The target is a clan AA aspartic protease from Planctomycetia, and the binder is a 72-residue minibinder.

Target sequence: MIIGTVRGRQPLIRLTIRGFGGRQQEIEAVVDSGYTGWLTLPPTAIAALSLRWQTFGRGVLADGSVSAFDVYQAKVVWDGHLRRVFVDEFNAVPLVGMALLRGYECRMQVRARGKITIKQLPRR

Starting binder sequence: MRRLVLETFIPGHEPRREEVEAPDAEARATMAALFRRALERADRLGAAPEEPTFRFEDDERGPFPPPFHFIR

Predicted structure:
């Protein structure tokens, strides 16, 4: 189970990201159901973790425009387990998307300092 | 010098192959520029953002979409 907090009207969780060469960093990310990928990171974090470039990707931004971006690979400590994920480079606060949340229930108490709870769904 | 190839597949259109040479140090940036131009062409042809598929020179797999996401 992952616990987070609402702060500044954003649902925040902390994640440990592992990169190349034993590098790791703890980051704070916004849980964003409008983002369909795994994880976004700004260029500075990608460089600090020495993430390996994987491919190019494309996305539709909030203004409806299509943008191209670099895609990297990383490992994330997620619910006590190390998971291999794609990282989309985006120069903004880190986002956790629907691909990483798959199989989990996300509960949010939408108020100042409200609790965020991410819990694995029962298998079917 | 390194030969860079981008193949673009849009339903209802002939496949398009674009080739360019670039120094190894510039290869990623050159391929990024090719990819951006291919996205602009797909938009001008009226393709939905998720419809085009692409194949890069070093990809051993066939054409498939690169990662596609909505970002808010």
């Amino acid at each position: 189970m992952i616990i987070g907090t609402v702060r500044g009207r954003q649902p925040l969780i902390r994640l440990t990201i592992r990169g190349f060469g034993g590098r790791q960093q703890e980051i704070e990310a916004v849980v964003d159901s409008g983002y369909t990928g795994w994880l976004t990171l700004p260029p500075t974090a990608i460089a600090a973790l020495s993430l390996r470039w994987q491919t190019f990707g494309r996305g539709v931004l909030a203004d409806g425009s299509v943008s191209a971006f670099d895609v990297y690979q990383a490992k994330v400590v997620w619910d006590g387990h190390l998971r291999r994920v794609f990282v989309d480079e985006f120069n903004a606060v880190p986002l956790v998307g629907m691909a990483l949340l798959r199989g989990y229930e996300c509960r949010m108490q939408v108020r100042a300092r409200g609790k965020i709870t991410i819990k694995q769904l029962p298998r079917r | 010098m390194r030969r860079l190839v981008l193949e673009t597949f849009i339903p209802g259109h002939e496949p398009r192959r674009e080739e360019v040479e670039a120094p190894d140090a510039e290869a990623r940036a050159t391929m990024a520029a090719l990819f951006r131009r291919a996205l602009e062409r797909a938009d001008r042809l009226g393709a939905a953002p998720e419809e085009p598929t692409f194949r890069f020179e070093d990809d051993e797999r066939g054409p498939f979409p690169p990662p596609f996401h909505f970002i808010r």

The structures and the binding outcomes described here are all computed, not measured, so experiments could disagree with them.

### Variant 1: R28L

Arg28 lies on the binder's first helix, where its side chain rests against the target's Trp53 and Phe56. The mutation R28L replaces this long, positively charged residue with a shorter, nonpolar one. Predicted binding is much weaker, and the parent sequence is kept. The model does not place the variant reliably, so no new contacts can be read for Leu28. A likely reason is the loss of a positive charge beside two electron-rich aromatic rings.

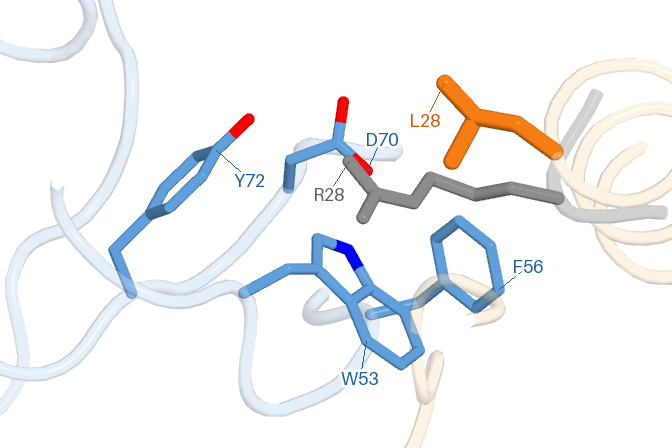
Close-up of R28L, with the variant laid onto the earlier design's pose: the old side chain is gray, the new one orange, and the target's Trp53, Phe56, Asp70 and Tyr72 blue. Throughout, dashed lines are the polar contacts of just the one model drawn; the text goes by what most predictions agree on, which may be fewer bonds.

### Variant 2: F35M

Phe35, further along the same helix, packs against the target's Phe56, Gly57, Arg58 and Ala68. F35M exchanges its aromatic ring for a flexible, unbranched side chain. The mutation is predicted to be damaging, and the parent sequence stands. Here too the placement is uncertain, which leaves the contacts of Met35 unknown. Methionine is nonpolar as well, so the missing feature may be the rigid, flat ring.

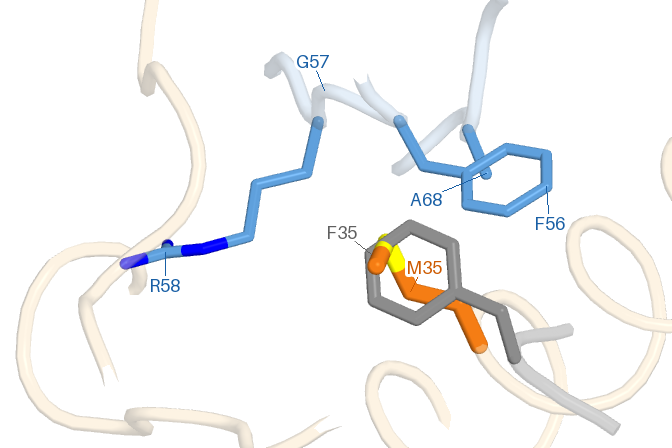
Close-up of F35M with the target's Phe56, Gly57, Arg58 and Ala68.

### Variant 3: L39M and F70Y

Two mutations are made together. On the helix, Leu39 packs on the target's Arg58 and Ala68. On the last strand, Phe70 packs on Thr36 and Val60, and its backbone hydrogen-bonds to Thr36. The pair is predicted to be tolerated, with binding essentially unchanged, and the parent sequence is not replaced. Met39 and Tyr70 keep all the contacts of their predecessors, while the binder's Ile71 also reaches the target's Phe69. Both exchanges preserve the general character of the side chain, which probably explains the small effect.

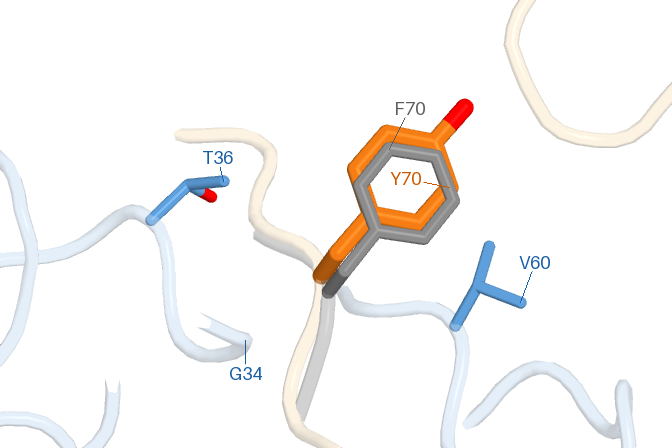
Close-up of F70Y with the target's Gly34, Thr36 and Val60.

### Variant 4: P67M

Pro67 opens the last strand. It packs on the target's Thr55, Gly57 and Val71, and its backbone pairs with that of Arg58. P67M puts a long, flexible nonpolar chain in its place. Predicted affinity increases by a large margin, and the variant becomes the new parent sequence. The backbone of Met67 now pairs with both Phe56 and Arg58 of the target, and its side chain packs on Val71 and Phe86. Nearby, the binder's Phe64 gains contact with Trp53, and the backbone of Pro65 hydrogen-bonds to Thr55. Proline's ring limits backbone hydrogen bonding, so its removal probably helps the strands pair.

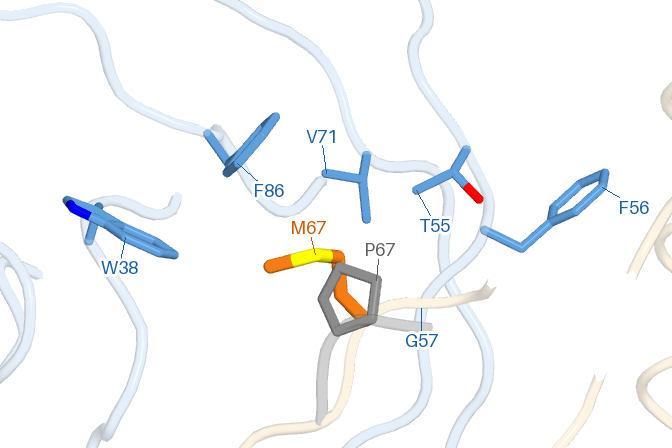
Close-up of P67M with the target's Trp38, Thr55, Phe56, Gly57, Val71 and Phe86.

### Variant 5: R28N

In the new parent sequence, Arg28 still packs on the target's Trp53 and Phe56. R28N installs a short, polar, uncharged residue. Computed binding goes down sharply, and the mutation is not carried forward. Asn28 touches Trp53 but no longer Phe56. The binder's Arg61 also gives up its side-chain hydrogen bond to the backbone of Gln54 and leans on Trp53 instead. Asparagine is polar yet has neither the length nor the charge of arginine, and that may be why it cannot stand in.

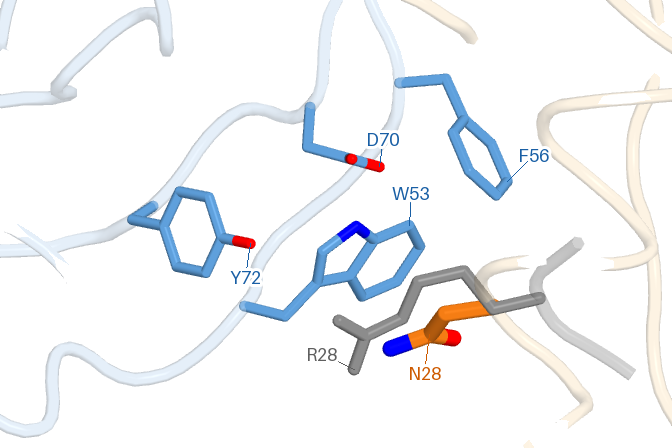
Close-up of R28N with the target's Trp53, Phe56, Asp70 and Tyr72.

### Variant 6: F35G, F56I, R61F and R72Q

Four mutations are combined. Phe35 holds its helix contacts, and the binder's strand residue Phe56 packs on the target's own Phe56. In the loops, the side chain of Arg61 hydrogen-bonds to the backbone of Gln54, and Arg72 pairs with and packs on Gly34. By the model, this variant is far less likely to bind, so the parent sequence is retained. The whole binder shifts. Gly35 makes no lasting contact, Ile56 meets Trp53 and Gln54, and Phe61 lands on Gln73, Ala74, Arg84 and Phe86. Gln72 touches Gly34 without the backbone pairing. Losing the Phe35 side chain may contribute, but the four effects cannot be separated.

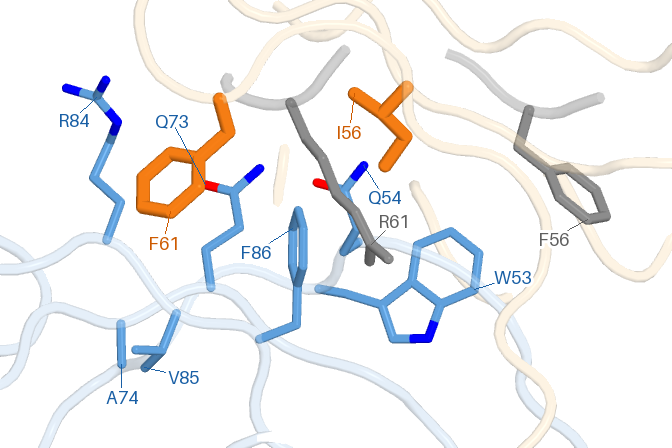
Close-up of R61F and F56I, with the old binder laid onto the new pose and the target's Trp53, Gln54, Gln73, Ala74, Arg84, Val85 and Phe86 drawn.

### Variant 7: A32L, R61Y, F64M and R72N

Ala32 on the helix packs on the target's Phe56, and the loop residue Phe64 packs on Trp53 and Thr55. Arg61 and Arg72 hold the contacts just described. With all four replaced, predicted binding is far weaker, and the parent sequence remains. Yet the new residues make plenty of contacts. Leu32 reaches Phe56, Ala68 and Phe69; Tyr61 packs on Trp53 and Phe56; Met64 touches Gln54, Thr55 and Phe86; and Asn72 keeps the pairing with Gly34. The lost Arg61 hydrogen bond is one candidate, but the contacts do not really explain so large a drop.

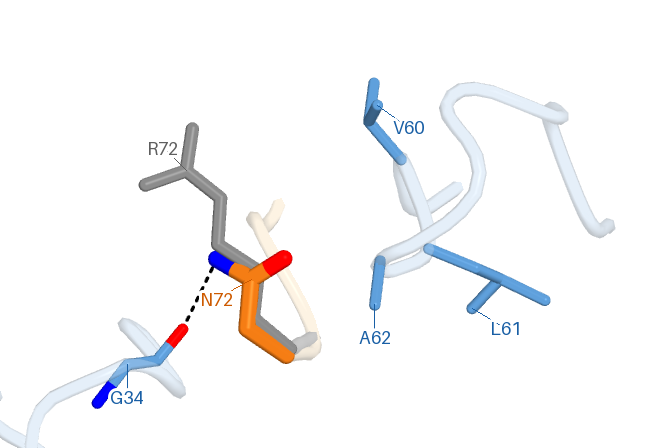
Close-up of R72N with the target's Gly34, Val60, Leu61 and Ala62.

### Variant 8: A32G and F70Y

Ala32 again starts from its contact with the target's Phe56, and Phe70 from its place beside Thr36 and Val60. A32G removes the last of the helix side chain, while F70Y adds a hydroxyl group to the strand's ring. Together they are predicted to be advantageous, and the variant becomes the parent sequence. Gly32 has only marginal contact with Phe56, and Tyr70 repeats every contact of Phe70. The listed contacts therefore do not account for the gain, nor do they show which mutation matters.

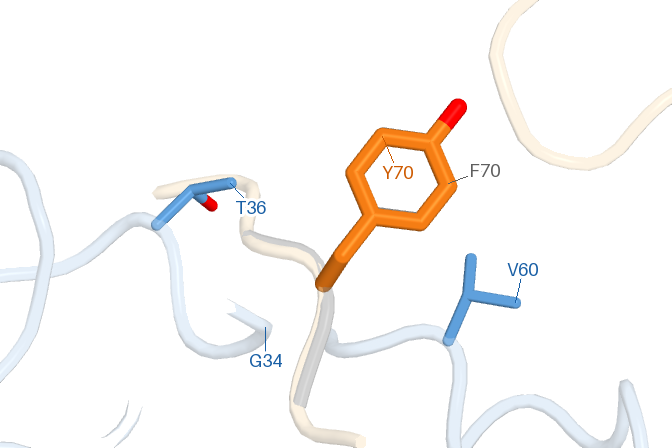
Close-up of F70Y with the target's Gly34, Thr36 and Val60.

### Variant 9: Y70L

Tyr70 now packs on the target's Thr36 and Val60, with its backbone bonded to Thr36. Y70L, made alone, takes away both ring and hydroxyl. Predicted affinity decreases, and Tyr70 stays. Leu70 retains the same direct contacts, but the backbone of the binder's Pro49 loses its hydrogen bond to Arg58, and His69 no longer packs on Thr36. An aromatic ring may simply fill this site better than leucine.

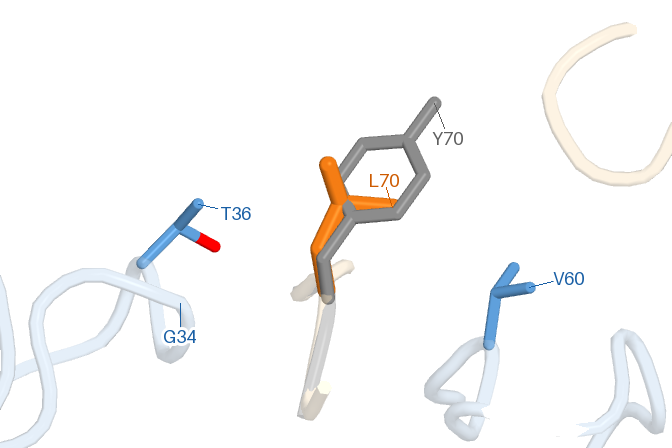
Close-up of Y70L with the target's Gly34, Thr36 and Val60.

### Variant 10: R61S, Y70L, I71V and R72D

This set returns to Leu70 and changes three loop residues. Arg61 bonds to the backbone of Gln54, Ile71 packs on the target's Tyr35, Leu61, Phe69 and Phe90, and Arg72 pairs with Gly34 and packs on Gly34 and Ala62. The combination is predicted to be severely damaging, and none of it is kept. Ser61 makes no stable contact, and Val71 loses Phe69. Asp72 drops the backbone pairing and sits near the target's Asp32. Repulsion between those two negative charges probably adds to the cost of Y70L.

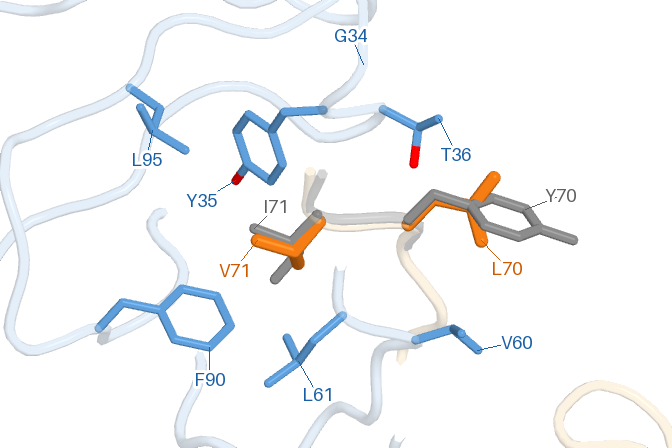
Close-up of I71V and Y70L with the target's Gly34, Tyr35, Thr36, Val60, Leu61, Phe90 and Leu95.

### Variant 11: P52V, F54Y, P66A and R72L

On the binder's third strand, the backbone of Pro52 hydrogen-bonds to the target's Arg58, and Phe54 packs on the same residue. Pro66, in a loop, only grazes Thr55, Phe56 and Gly57, while Arg72 pairs with Gly34. After the four mutations computed binding goes up, and this variant is the new parent sequence. Val52 and Tyr54 preserve the contacts with Arg58, and Ala66 stays marginal. Leu72 keeps the pairing with Gly34 and packs on Leu61, and the backbone of Met67 gains a further hydrogen bond to Arg58. The nonpolar match between Leu72 and Leu61 may help, though no single mutation is isolated.

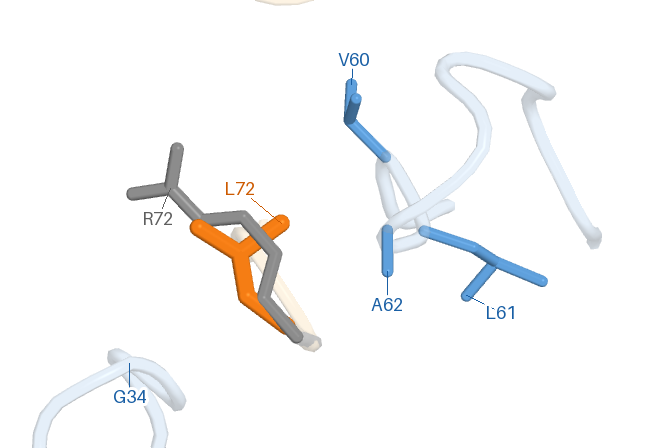
Close-up of R72L with the target's Gly34, Val60, Leu61 and Ala62.

### Variant 12: G32M, L39Q, R61V and M67T

Gly32 hardly meets the target, Leu39 packs on Arg58 and Ala68, and Arg61 bonds to the backbone of Gln54. Met67 packs on Trp38, Val71 and Phe86. With all four changed, the model rates binding as much less likely, and the parent sequence is unchanged. Met32 gains Phe56, Ala68 and Phe69, but Gln39 loses Ala68 and Val61 touches nothing steadily. Thr67 keeps its backbone pairing yet reaches only Phe86 with its side chain. A short, polar threonine probably covers this nonpolar patch less well than methionine.

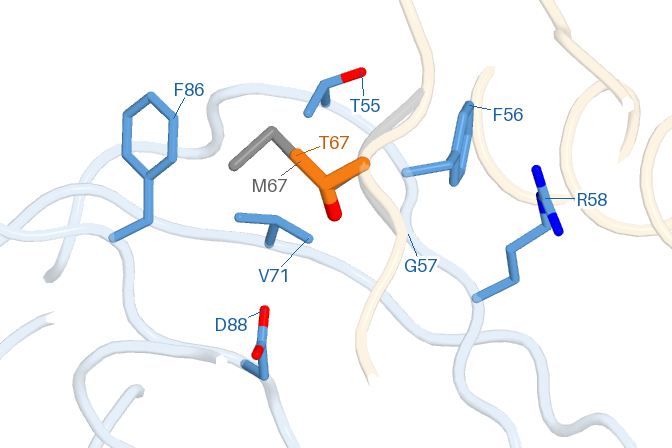
Close-up of M67T with the target's Thr55, Phe56, Gly57, Arg58, Val71, Phe86 and Asp88.

### Variant 13: R28E, G32V, R61S and F64A

Arg28 packs on the target's Trp53 and Phe56, Phe64 on Trp53 and Thr55, and Arg61 holds Gln54; Gly32 contributes little. These mutations together are predicted to be highly damaging, so they are set aside. The binder moves: Glu28 ends up against Val66 and Val32 against Val60, while Ser61 and Ala64 make no steady contact. Phe35 also loses Phe56 and Gly57. Reversing the charge at position 28 is a plausible contributor.

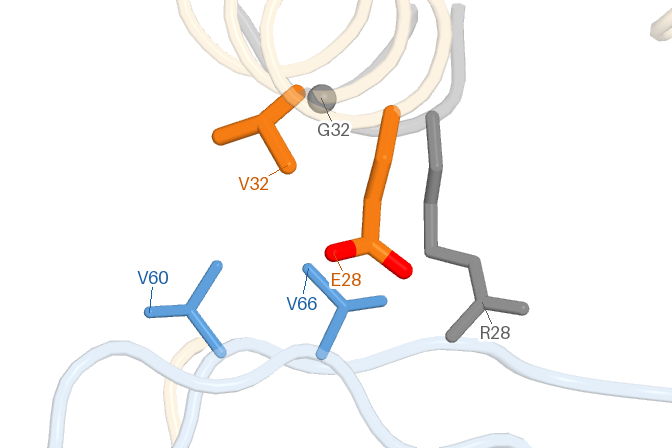
Close-up of R28E and G32V, with the old binder laid onto the new pose and the target's Val60 and Val66 drawn.

### Variant 14: M67F and F68V

Met67 packs on the target's Trp38, Val71 and Phe86, and its strand neighbor Phe68 packs on Arg58 and Val60. M67F adds a ring; F68V removes one. Predicted binding is weaker, and both original residues stay. Phe67 keeps the backbone bonds and gains Thr55 but loses Trp38. Val68 touches Arg58 alone. The smaller valine probably leaves Val60 uncovered, although the share due to each mutation is unknown.

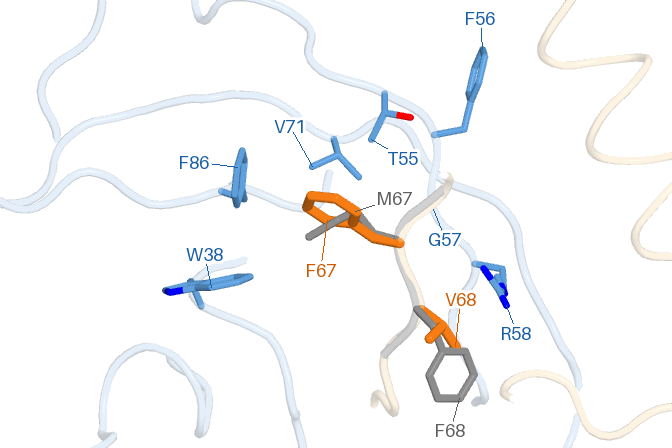
Close-up of M67F and F68V with the target's Trp38, Thr55, Phe56, Gly57, Arg58, Val71 and Phe86.

### Variant 15: A66V and F68A

Ala66 makes slight contact with the target's Thr55, Phe56 and Arg58, and Phe68 packs on Arg58 and Val60. A66V enlarges the first, while F68A cuts the second to a single methyl group. Predicted affinity decreases greatly, and the parent sequence holds. Val66 packs on Gly57, but Ala68 loses Val60. The binder's His69 exchanges its hydrogen bonds to Thr36 and the backbone of Gly37 for one to Asp88. The loss of bulk at position 68 is a likely factor, not a proven one.

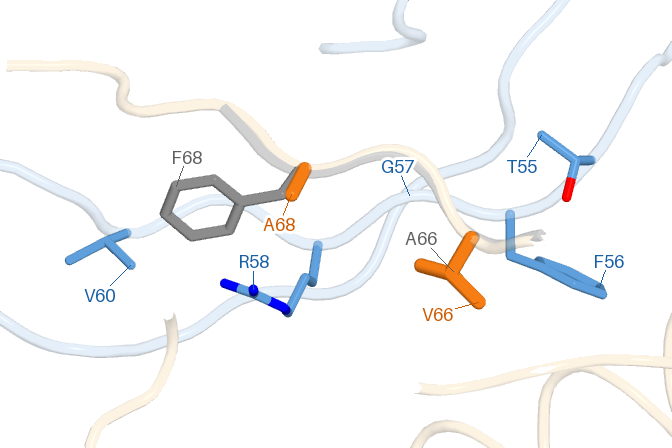
Close-up of A66V and F68A with the target's Thr55, Phe56, Gly57, Arg58 and Val60.

### Variant 16: R28D, F35L, P49D and L72Q

Arg28 and Phe35 hold their helix contacts. In the loops, Pro49 packs on the target's Val60 and Val66 with its backbone bonded to Arg58, and Leu72 pairs with Gly34 and packs on Leu61. Replacing all four is predicted to be severely damaging, and nothing is carried forward. The model finds no dependable placement, so the new contacts are unknown. Polar or charged residues replacing nonpolar ones at 49 and 72 may be poorly suited to these surfaces.

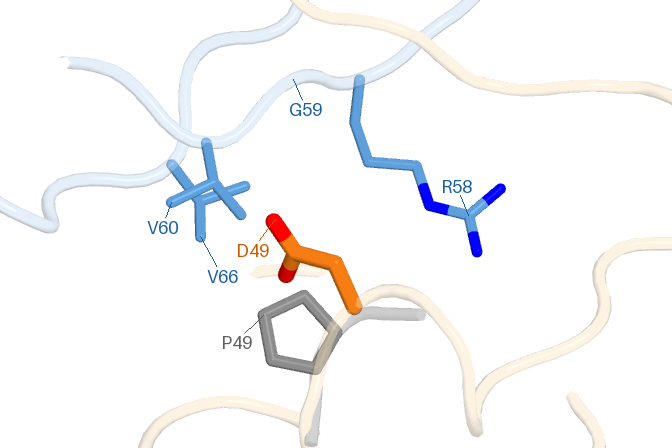
Close-up of P49D, with the variant laid onto the earlier design's pose and the target's Arg58, Gly59, Val60 and Val66 drawn.

### Variant 17: M67I and L72F

Met67 packs on the target's Trp38, Val71 and Phe86, and Leu72 on Gly34 and Leu61. Both mutations retain nonpolar character. They are predicted to be tolerated, with no clear change in binding, and the parent sequence is left as it is. Ile67 keeps its backbone bonds, Val71 and Phe86 but loses Trp38. Phe72 keeps the pairing with Gly34 and spreads over Val60, Leu61 and Ala62. The shared nonpolar character probably explains the tolerance.

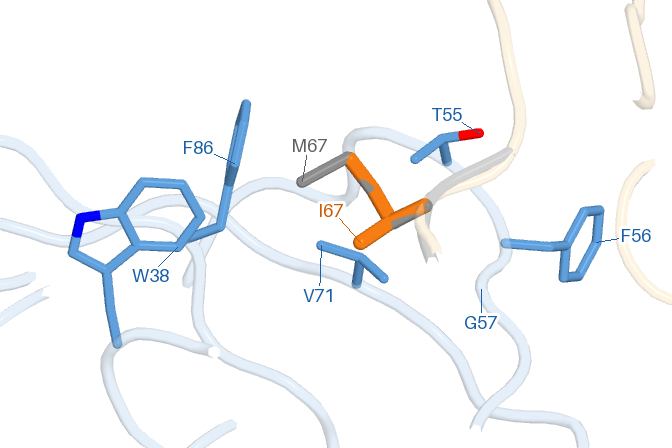
Close-up of M67I with the target's Trp38, Thr55, Phe56, Gly57, Val71 and Phe86.

### Variant 18: G32Y

Gly32 barely meets the target's Phe56. G32Y, made alone, introduces a large aromatic side chain with a hydroxyl group. Computed binding is about the same, so Gly32 remains. Tyr32 packs on Phe56 and Ala68, and its side chain hydrogen-bonds to the backbone of Ala68. These added contacts bring no predicted gain, and the model gives no clear reason.

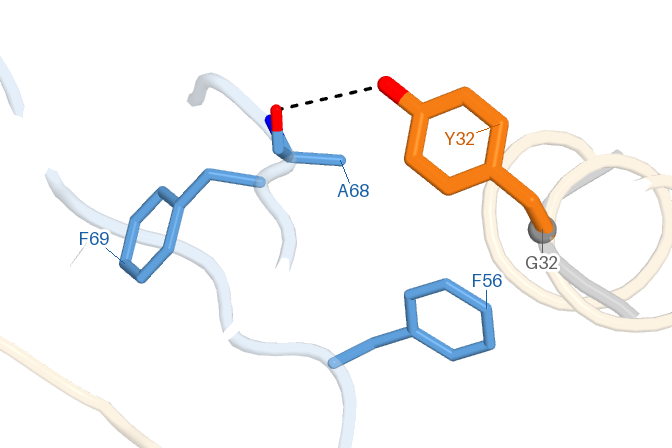
Close-up of G32Y with the target's Phe56, Ala68 and Phe69.

### The resulting design

The best design overall is the parent sequence established by variant 11. It carries A32G, P52V, F54Y, P66A, P67M, F70Y and R72L, and its predicted binding is far stronger than that of the starting binder.

Final binder sequence: MRRLVLETFIPGHEPRREEVEAPDAEARATMGALFRRALERADRLGAAPEEVTYRFEDDERGPFPAMFHYIL

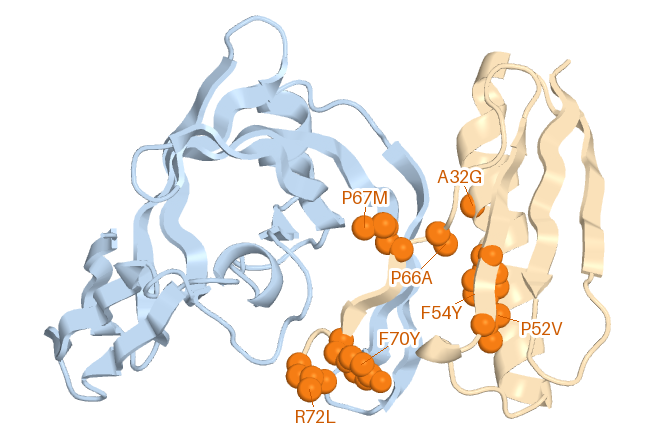
The whole final complex, with the target pale blue, the binder pale orange, and the side chains that differ from the start shown as orange spheres.

### What this target favors in a binder

The predictions favor a helix that presents Arg28 to the target's Trp53 and Phe56. Leucine and asparagine each fail there alone, and the acidic residues appear only in failing groups. Position 35 favors phenylalanine: methionine alone is worse, and glycine and leucine occur only in losing combinations. Position 39 accepts leucine or methionine, while glutamine is doubtful.

The last strand should pair its backbone with the target's Phe56, Arg58 and Thr36. At position 67, methionine is clearly preferred to proline, and isoleucine seems acceptable; threonine appears only in a losing group. Phenylalanine at 68 looks valuable, since both smaller replacements accompany losses, though never alone. Position 70 favors an aromatic residue over leucine.

In the loops, Arg61 is worth keeping for its bond to the backbone of Gln54, although its replacements were always tested in groups. Position 72 suits a nonpolar residue that keeps the pairing with Gly34; aspartate, close to the target's Asp32, is best avoided. Position 32 tolerates glycine or tyrosine, and extra contact there is no assurance of stronger predicted binding.